# Mutating a minibinder against a SigE family sigma factor

A phenylalanine sits amid a run of arginines on one helix of the target, a greasy aromatic ring in strongly positive surroundings. The protein is a SigE family RNA polymerase sigma factor from Micromonosporaceae, and the sequence used may be just one domain of it.

Target: MEHGSGTEFEAYVVAQWRRLVRVAYLMTGDWNAAEDLVQAALERCFRVWTRVVAGGAEDAYVRRTMVNLYLNTVRRRRFRELLTFRVPERAYVDDQHRVDDRDLLWRALRRLPPRTRTAVVLRHYEGLSEEATAVVMSCSVGNVKRLTADGLRRLRGYLPPTARQEVRTAPHEGGTG

Starting binder, 66 residues: MKLTKKEIYKKLFEDFDDGDLSIIIKGLSYEELKELYEKNKDVFDDYFDEDEKNAFVQYIVNLKEA

Predicted starting complex, target first:
């Protein structure tokens, strides 16, 4: 393929970079990690971009790539810590940004386990359905329902009443029939 | 939900794509793996989905039979 696919990819990156980094930041809790995650996801997508564009679902493919990279990375790191009996590393960049300390929603999100946080971000911030979230996270719809419900419950406990308005809108569906 | 041996291997080792972890896991006894899982259920709940947890448990059960 010629230069056209490279130009189309660059246009996509310019148009979507800020949104992708914000989603990644809500998952990782760290701006550097968020940018690294988005860059890694886009590099993988670039190698197959012609096929991604032909499929007509660029945003979904990029989100899935990014989320899978994130969840796999945190799972590998945590499992390695368990196997080596290491104490988990603390955040390396703390208190440099008052936004991190003063953003009550972000502070609450950071307290969620990674899979729970990711489900909440995809369902609430990105507005994905439970089924679409399950595809992006490579898990069952039942798991998404459980993670989202637990995450919303925990967020309500971490937030003052005024901030809860931002997380209250998720519909709750009973999927057992 | 019982996984096949191929599905167990894929979930635990190919998705990790980390030879060092695979070697370490294969070097642990049934008792060590069982204790790891039982003492860290919260970590498995937080970081692994249901299929991955089932694969880990099934791997442990298969070691006992060996």
């Amino acid at each position: 393929m010629e230069h056209g696919s490279g130009t189309e990819f660059e246009a996509y990156v310019v148009a979507q970079w800020r949104r992708l980094v914000r989603v990644a930041y809500l998952m990782t809790g760290d701006w550097n990690a968020a940018e690294d995650l988005v860059q890694a996801a886009l590099e993988r997508c670039f190698r197959v971009w012609t096929r991604v564009v032909a499929g007509g679902a660029e945003d979904a493919y990029v989100r899935r790539t990014m989320v899978n990279l994130y969840l796999n990375t945190v799972r590998r790191r945590r499992f390695r810590e368990l196997l080596t009996f290491r104490v988990p590393e603390r955040a390396y960049v703390d208190d440099q940004h008052r936004v991190d300390d003063r953003d009550l929603l972000w502070r609450a999100l950071r307290r969620l386990p990674p899979r729970t946080r990711t489900a909440v971000v995809l369902r609430h911030y990105e507005g994905l359905s439970e089924e679409a979230t399950a595809v992006v996270m490579s898990c069952s719809v039942g798991n998404v329902k459980r993670l989202t419900a637990d995450g919303l419950r925990r967020l309500r406990g971490y937030l003052p009443p005024t901030a809860r308005q931002e997380v209250r809108t998720a519909p709750h569906e009973g999927g057992t029939g | 939900m019982k996984l096949t041996k191929k599905e167990i291997y894929k979930k635990l080792f190919e998705d990790f794509d980390d030879g060092d972890l695979s070697i370490i896991i294969k070097g642990l006894s049934y008792e060590e793996l069982k204790e790891l899982y039982e003492k860290n259920k919260d970590v498995f709940d937080d970081y692994f989905d249901e299929d991955e947890k089932n694969a880990f448990v099934q791997y442990i059960v298969n070691l006992k039979e060996a």

Structures and outcomes alike were computed, not measured, with each mutation's effect inferred from how favorably the predicted interface was rated. A script chose the mutations, and each design was built on the running best and compared with it. The starting binder had no reliably predicted position on the target.

## Design 1: Leu21→Ala and Phe56→Leu

With Leu21→Ala in the binder's second helix and Phe56→Leu in its fourth, computed binding went down. Both mutations shrank hydrophobic side chains, which may have removed useful packing surface. Neither version docked reliably, though, so there were no contacts to check that against.

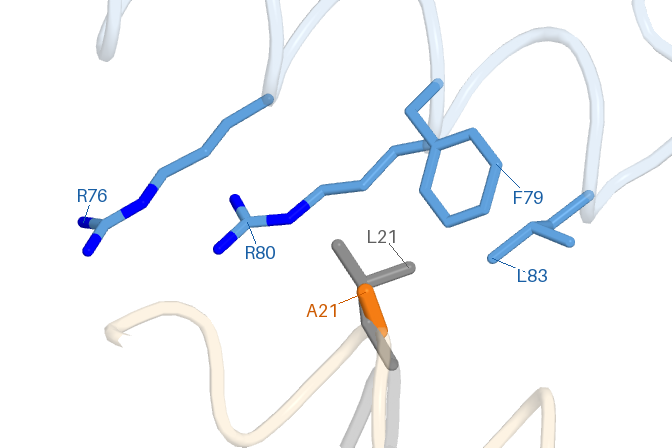
Leu21→Ala near target Arg76, Phe79, Arg80 and Leu83, with the old side chain in gray, the new one in orange and target residues in blue. The close-ups each come from a single predicted structure, whose polar contacts are dashed; the discussion ignores those that don't recur across predictions.

## Design 2: Phe16→Asn

Phe16→Asn, in the loop after the binder's first helix, left computed binding about where it was. Trading an aromatic ring for a small polar amide did not settle the binder into a pose, and the start remained the running best.

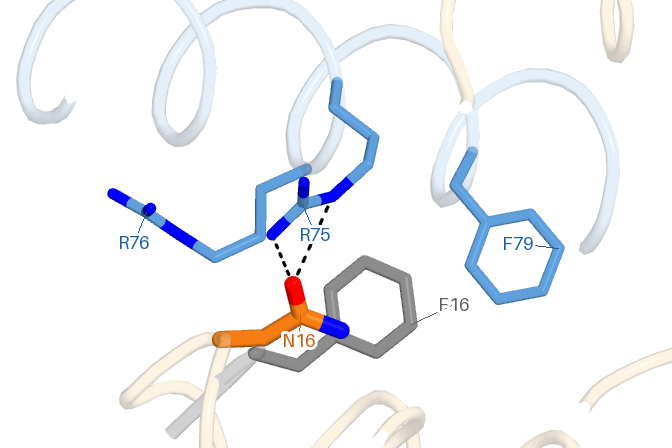
Phe16→Asn with target Arg75, Arg76 and Phe79.

## Design 3: Asp18→Ser, Leu21→Lys and Tyr47→Glu

Computed binding fell when Asp18→Ser, Leu21→Lys and Tyr47→Glu were combined. The binder lost a loop carboxylate, and charges replaced bulky side chains on its second and third helices. Lysine seems an awkward partner for an arginine-rich surface, but with three changes and an uncertain placement, none could be singled out.

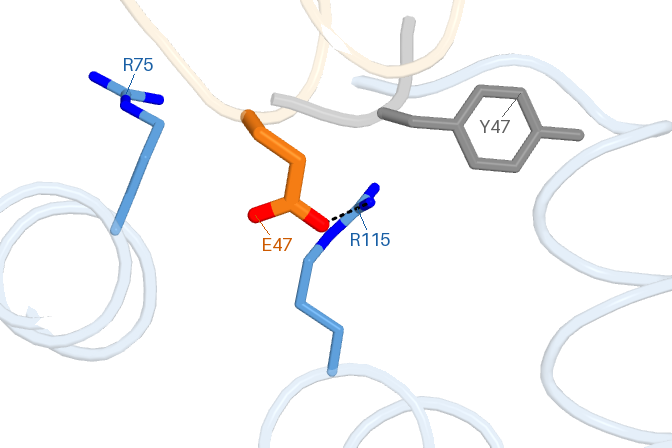
Tyr47→Glu with target Arg75 and Arg115, the old binder laid onto the new pose.

## Design 4: Phe16→Trp

Enlarging the loop aromatic with Phe16→Trp lowered computed binding. Since asparagine had been neutral here, the extra bulk may have been harder to accommodate than the loss of a ring. No dependable contacts were available to confirm it.

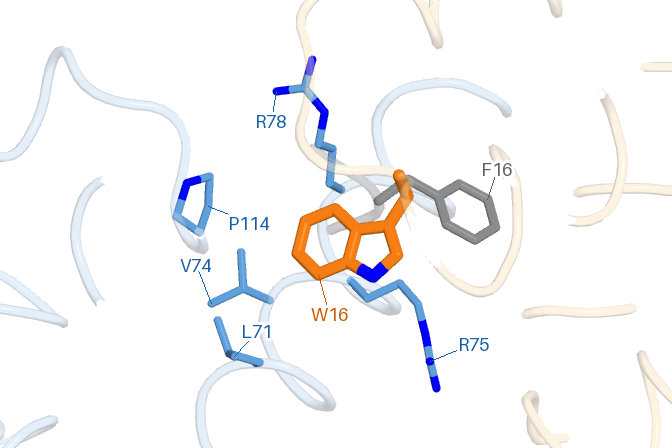
Phe16→Trp with target Leu71, Val74, Arg75, Arg78 and Pro114, the old binder laid onto the new pose.

## Design 5: Asp46→Ser

Asp46→Ser, on the binder's third helix, sent computed binding down. Removing a negative charge could have weakened attraction to the target's arginines, although the docking stayed too uncertain to identify a partner.

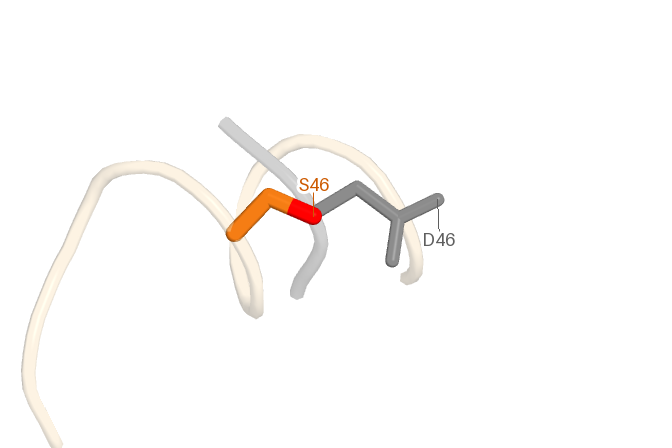
Asp46→Ser, the old binder laid onto the new pose, with no target residue close enough to draw.

## Design 6: Asp18→Ser and Asp20→Asn

Pairing Asp18→Ser in the loop with Asp20→Asn in the second helix brought a drop in computed binding. Two neighboring carboxylates became neutral groups, able to hydrogen bond but not to form salt bridges. That fitted a preference for acidic side chains, but no trustworthy pose backed it up.

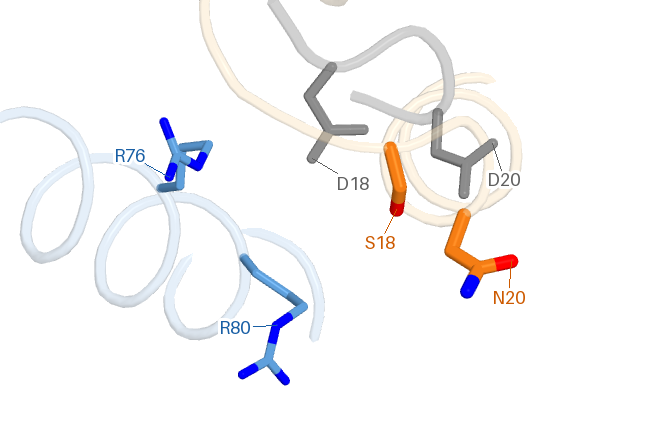
Asp18→Ser and Asp20→Asn with target Arg76 and Arg80.

## Design 7: Asn40→Tyr, Asp46→Leu and Phe48→Ala

Asn40→Tyr, Asp46→Leu and Phe48→Ala together took computed binding down. The binder's third helix gained bulk and lost a charge, while the following loop lost a ring. Both replacements of Asp46 had now appeared in weaker predictions, but the unresolved pose and accompanying mutations left the cause open.

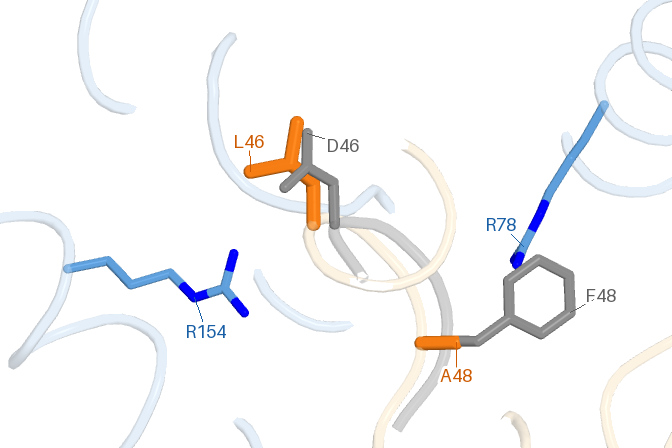
Asp46→Leu and Phe48→Ala with target Arg78 and Arg154, the old binder laid onto the new pose.

## Design 8: Tyr47→Leu and Phe48→Gln

Computed binding declined with Tyr47→Leu and Phe48→Gln, which removed two adjacent aromatics where the third helix ends. Flat rings pack well against arginine side chains, and leucine and glutamine offer less of that surface. This was only a chemical guess, as the binder still had no settled position.

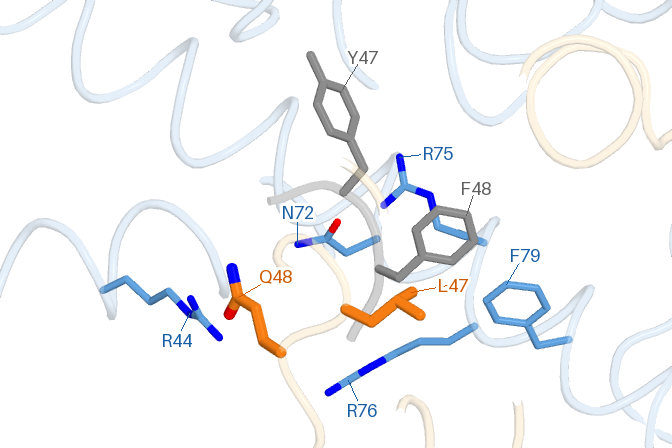
Tyr47→Leu and Phe48→Gln with target Arg44, Asn72, Arg75, Arg76 and Phe79, the old binder laid onto the new pose.

## Design 9: Tyr47→Phe

After Tyr47→Phe, computed binding went down. The ring stayed and only its hydroxyl was lost, suggesting that this polar tip mattered, perhaps as a hydrogen-bonding group. The uncertain pose could not show how. The starting sequence was still the running best.

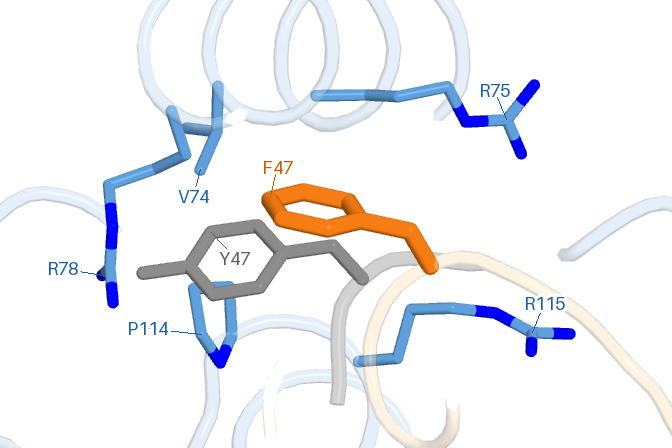
Tyr47→Phe with target Val74, Arg75, Arg78, Pro114 and Arg115.

## Design 10: Glu14→Lys and Glu52→Met

With Glu14→Lys and Glu52→Met, computed binding went up, and both mutations entered the running best. The binder now had a credible pose. Met52, on its fourth helix, packed against target Arg75, while Lys14, in the loop after the first helix, made no consistent target contact.

Arginine has a hydrocarbon stem beneath its charged tip, and a flexible methionine can lie along it. That made Met52 a plausible contributor, though it was never tested alone. Two acids had been removed, so negative charge was evidently not needed everywhere.

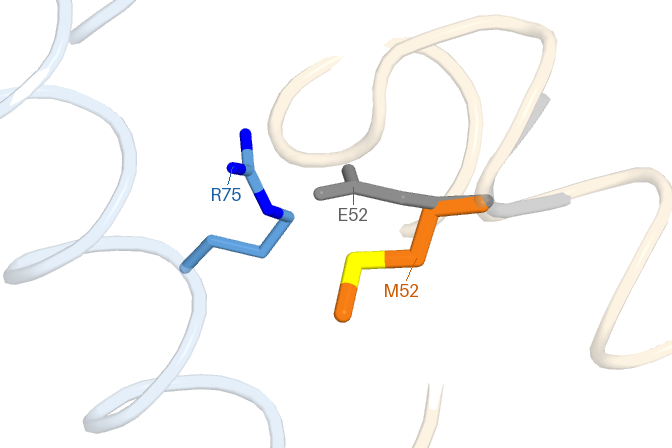
Glu52→Met with target Arg75, the old binder laid onto the new pose.

## Design 11: Ile25→Trp and Phe48→Tyr

Introducing Ile25→Trp and Phe48→Tyr reduced computed binding. In the running best, Ile25 on the second helix packed against target Phe79 and Leu83, and loop residue Phe48 lay against target Arg75 and Phe79. The mutant no longer docked convincingly. A much larger ring or an added hydroxyl could each have disturbed the fit around Phe79.

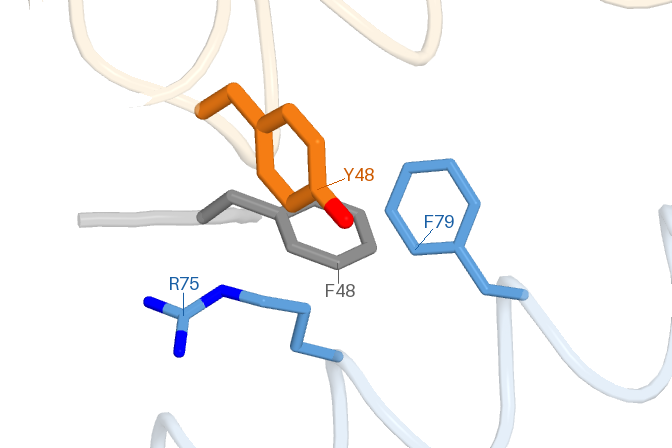
Phe48→Tyr with target Arg75 and Phe79.

## Design 12: Asn40→Tyr and Phe48→Glu

Computed binding dropped sharply with Asn40→Tyr and Phe48→Glu. Asn40 had rested against target Leu82, and Phe48 against Arg75 and Phe79; afterwards there was no reliable pose. Glutamate could in principle pair with arginine, but it could not replace a ring's packing on Phe79. Tyrosine may also have crowded Leu82, so the loss could not be assigned to either mutation.

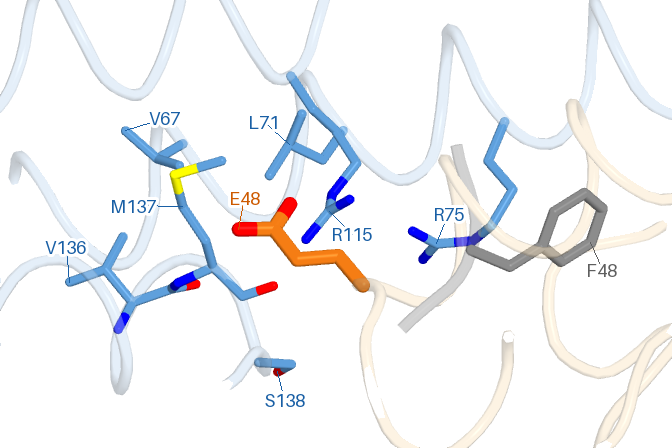
Phe48→Glu with target residues including Leu71, Arg75 and Arg115, the variant laid onto the earlier design's pose.

## Design 13: Lys5→Glu, Leu21→Ile and Ile24→Glu

The combination of Lys5→Glu, Leu21→Ile and Ile24→Glu raised computed binding and became the running best. Leu21 had packed only against target Arg80, whereas Ile21 reached Arg76, Phe79 and Arg80. Glu24 kept the contact that Ile24 had made with target Leu83. Position 5, on the first helix, had no steady contact in either form.

The branched isoleucine may have fitted better between the ring and the arginine stems. The binder also became more negative, which should suit this surface. Any of the three could have contributed.

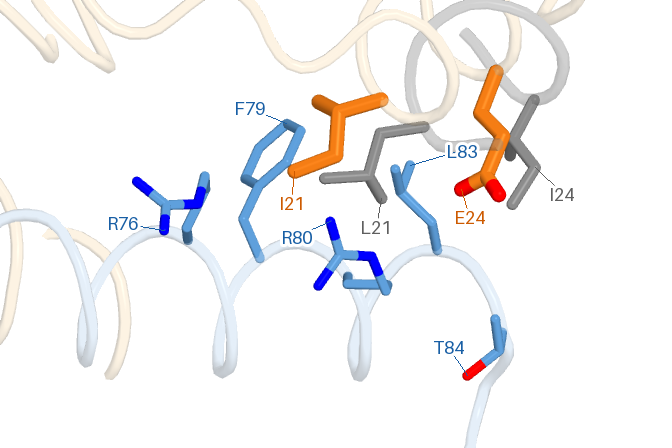
Leu21→Ile and Ile24→Glu with target Arg76, Phe79, Arg80, Leu83 and Thr84.

## Design 14: Ile8→Leu

Ile8→Leu pushed computed binding up and was carried forward. Neither side chain, on the binder's first helix, consistently touched the target, so its contacts did not explain the gain. Leucine generally favors helices more than isoleucine does and may have steadied the binder's own fold.

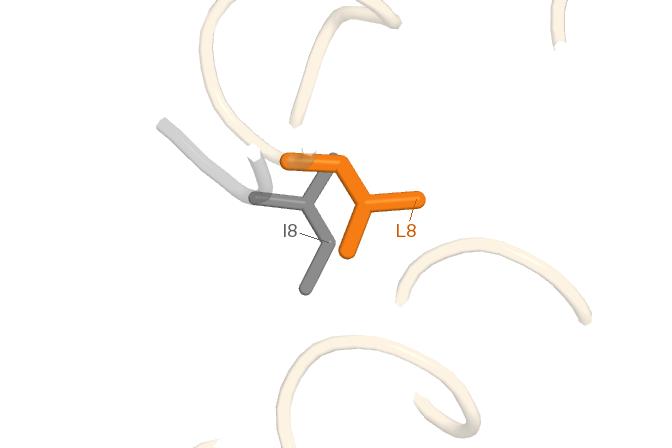
Ile8→Leu, with no target residue close enough to draw.

## Design 15: Ile25→Asn

A steep fall in computed binding followed Ile25→Asn. Ile25 had packed on target Phe79, and without it the predicted docking became unreliable. As a lone mutation, this was direct evidence that the position mattered. A polar amide probably made a poor cover for the aromatic ring. Together with the earlier tryptophan design, it suggested a need for a medium-sized hydrophobic side chain.

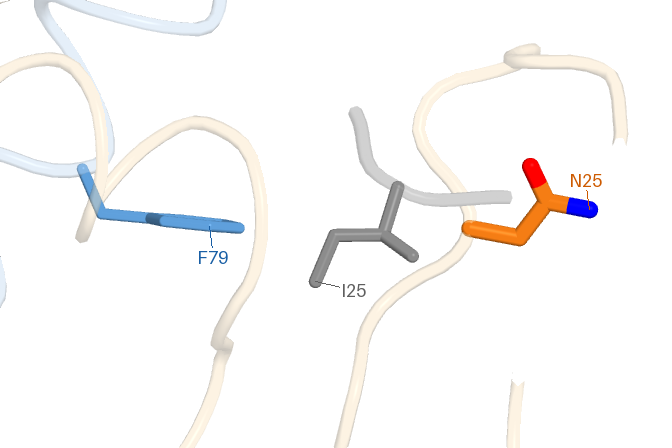
Ile25→Asn with target Phe79, the variant laid onto the earlier design's pose.

## Design 16: Phe16→Leu, Ile21→Met and Glu24→Leu

Phe16→Leu, Ile21→Met and Glu24→Leu drove computed binding far down. In the running best, Phe16 packed against target Leu69, Asn72 and Arg76, and Ile21 against Arg76, Phe79 and Arg80. Glu24 touched Leu83 and by now also formed a salt bridge with Arg80.

The mutant had no well-defined pose. All three replacements were hydrophobic, so greasiness alone was apparently not enough. The missing charge, the altered shapes or both may have been responsible.

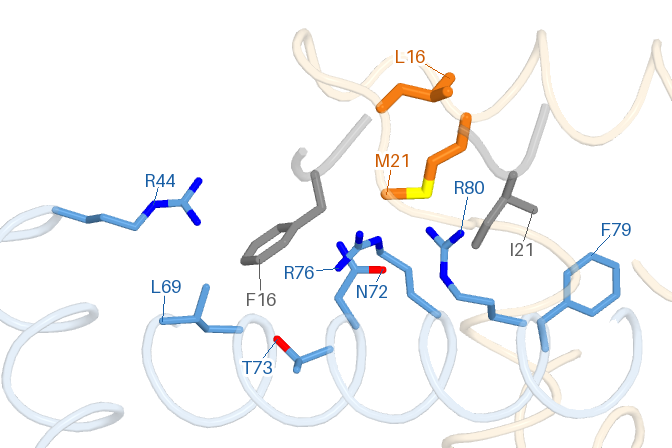
Phe16→Leu and Ile21→Met with target residues including Leu69, Asn72, Arg76, Phe79 and Arg80, the variant laid onto the earlier design's pose.

## Design 17: Ile23→Glu

Computed binding rose with Ile23→Glu, which joined the running best. This second-helix position made no steady target contact before or after, but its surroundings shifted. Binder Asp15 gained a salt bridge with target Arg76 as Asp18 lost one, Ile21 reached Leu83, and Phe16 came off Asn72. The effect was presumably indirect, through added negative charge or a small adjustment of the pose.

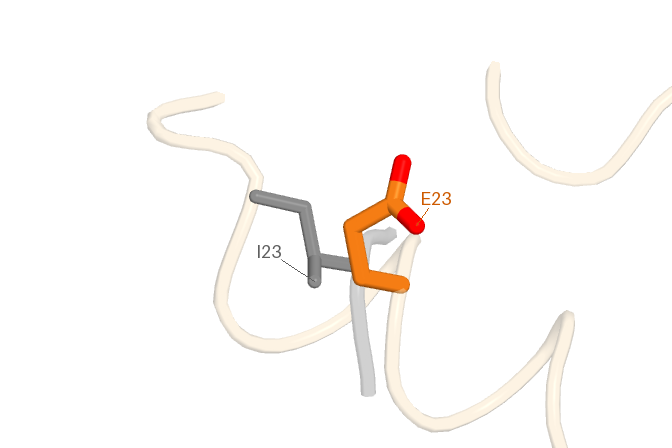
Ile23→Glu, with no target residue near enough to be shown.

## Design 18: Asp15→Gln

Asp15→Gln caused a large decrease in computed binding. From its loop, Asp15 had hydrogen bonded to target Asn72 and formed the salt bridge with Arg76. The longer, neutral glutamine only grazed Asn72 and Arg75.

Nearby, binder Leu12 lost its backbone hydrogen bond to Arg75, and Phe13 lost its packing on Arg75 and Arg76. A new contact between Phe16 and target Phe79 did not compensate. The short carboxylate seems to have held this whole stretch in place.

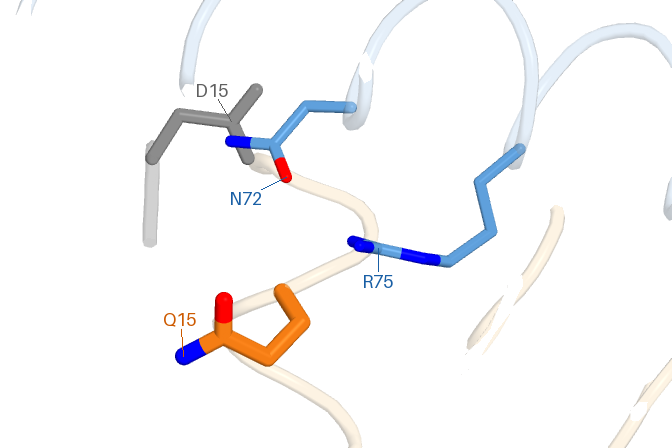
Asp15→Gln with target Asn72 and Arg75, the old binder laid onto the new pose.

## The overall best

Design 17 came out best, carrying Lys5→Glu, Ile8→Leu, Glu14→Lys, Leu21→Ile, Ile23→Glu, Ile24→Glu and Glu52→Met. Its computed binding was far above that of the start, and its interface was predicted with confidence.

Final binder: MKLTEKELYKKLFKDFDDGDISEEIKGLSYEELKELYEKNKDVFDDYFDEDMKNAFVQYIVNLKEA

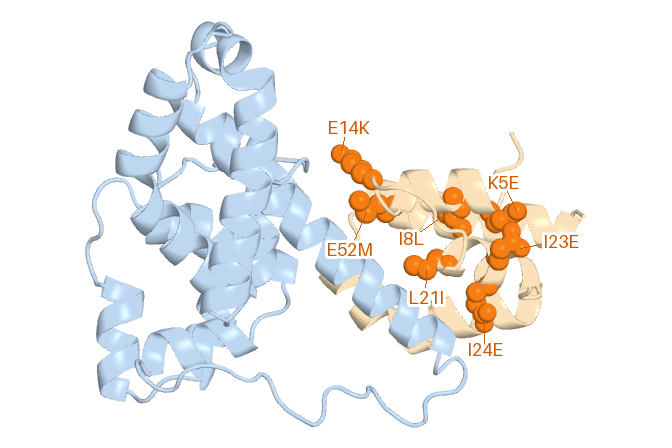
The whole final complex, with the target in pale blue, the binder in pale orange and side chains that differ from the start as orange spheres.

## What this target wants from a binder

The predictions favored a hydrophobic pocket around target Phe79, formed by binder Phe13, Ile21, Ile25, Phe44, Phe48 and Phe56. A medium-sized nonpolar side chain at 25 had the clearest support. Beside the pocket, binder Leu36, Asn40 and Val43 covered target Leu82, while Ile21 and Glu24 covered Leu83.

The target's arginines were met in two ways. Arg75 took packing from binder Phe13, Tyr47, Phe48 and Met52, plus backbone hydrogen bonds with Leu12 and Tyr47. Arg76 and Arg80 paired with the short acids Asp15 and Asp20. At the other edge, binder Tyr47 lay against target Val74, Arg78 and Pro114, Asp46 touched Pro113, and Asp45 and Phe48 made backbone hydrogen bonds with Arg115.

Overall, the predictions favored aspartate at 15, isoleucine at 21 and 25, phenylalanine at 48 and methionine at 52, with the evidence for 21, 48 and 52 coming only from combined mutations. Asp46 and Tyr47 also looked worth keeping, though they were tested before the pose settled. The changes to avoid were neutralizing Asp15, putting polar or oversized side chains against Phe79, and giving up a ring for an acid simply because an arginine was nearby.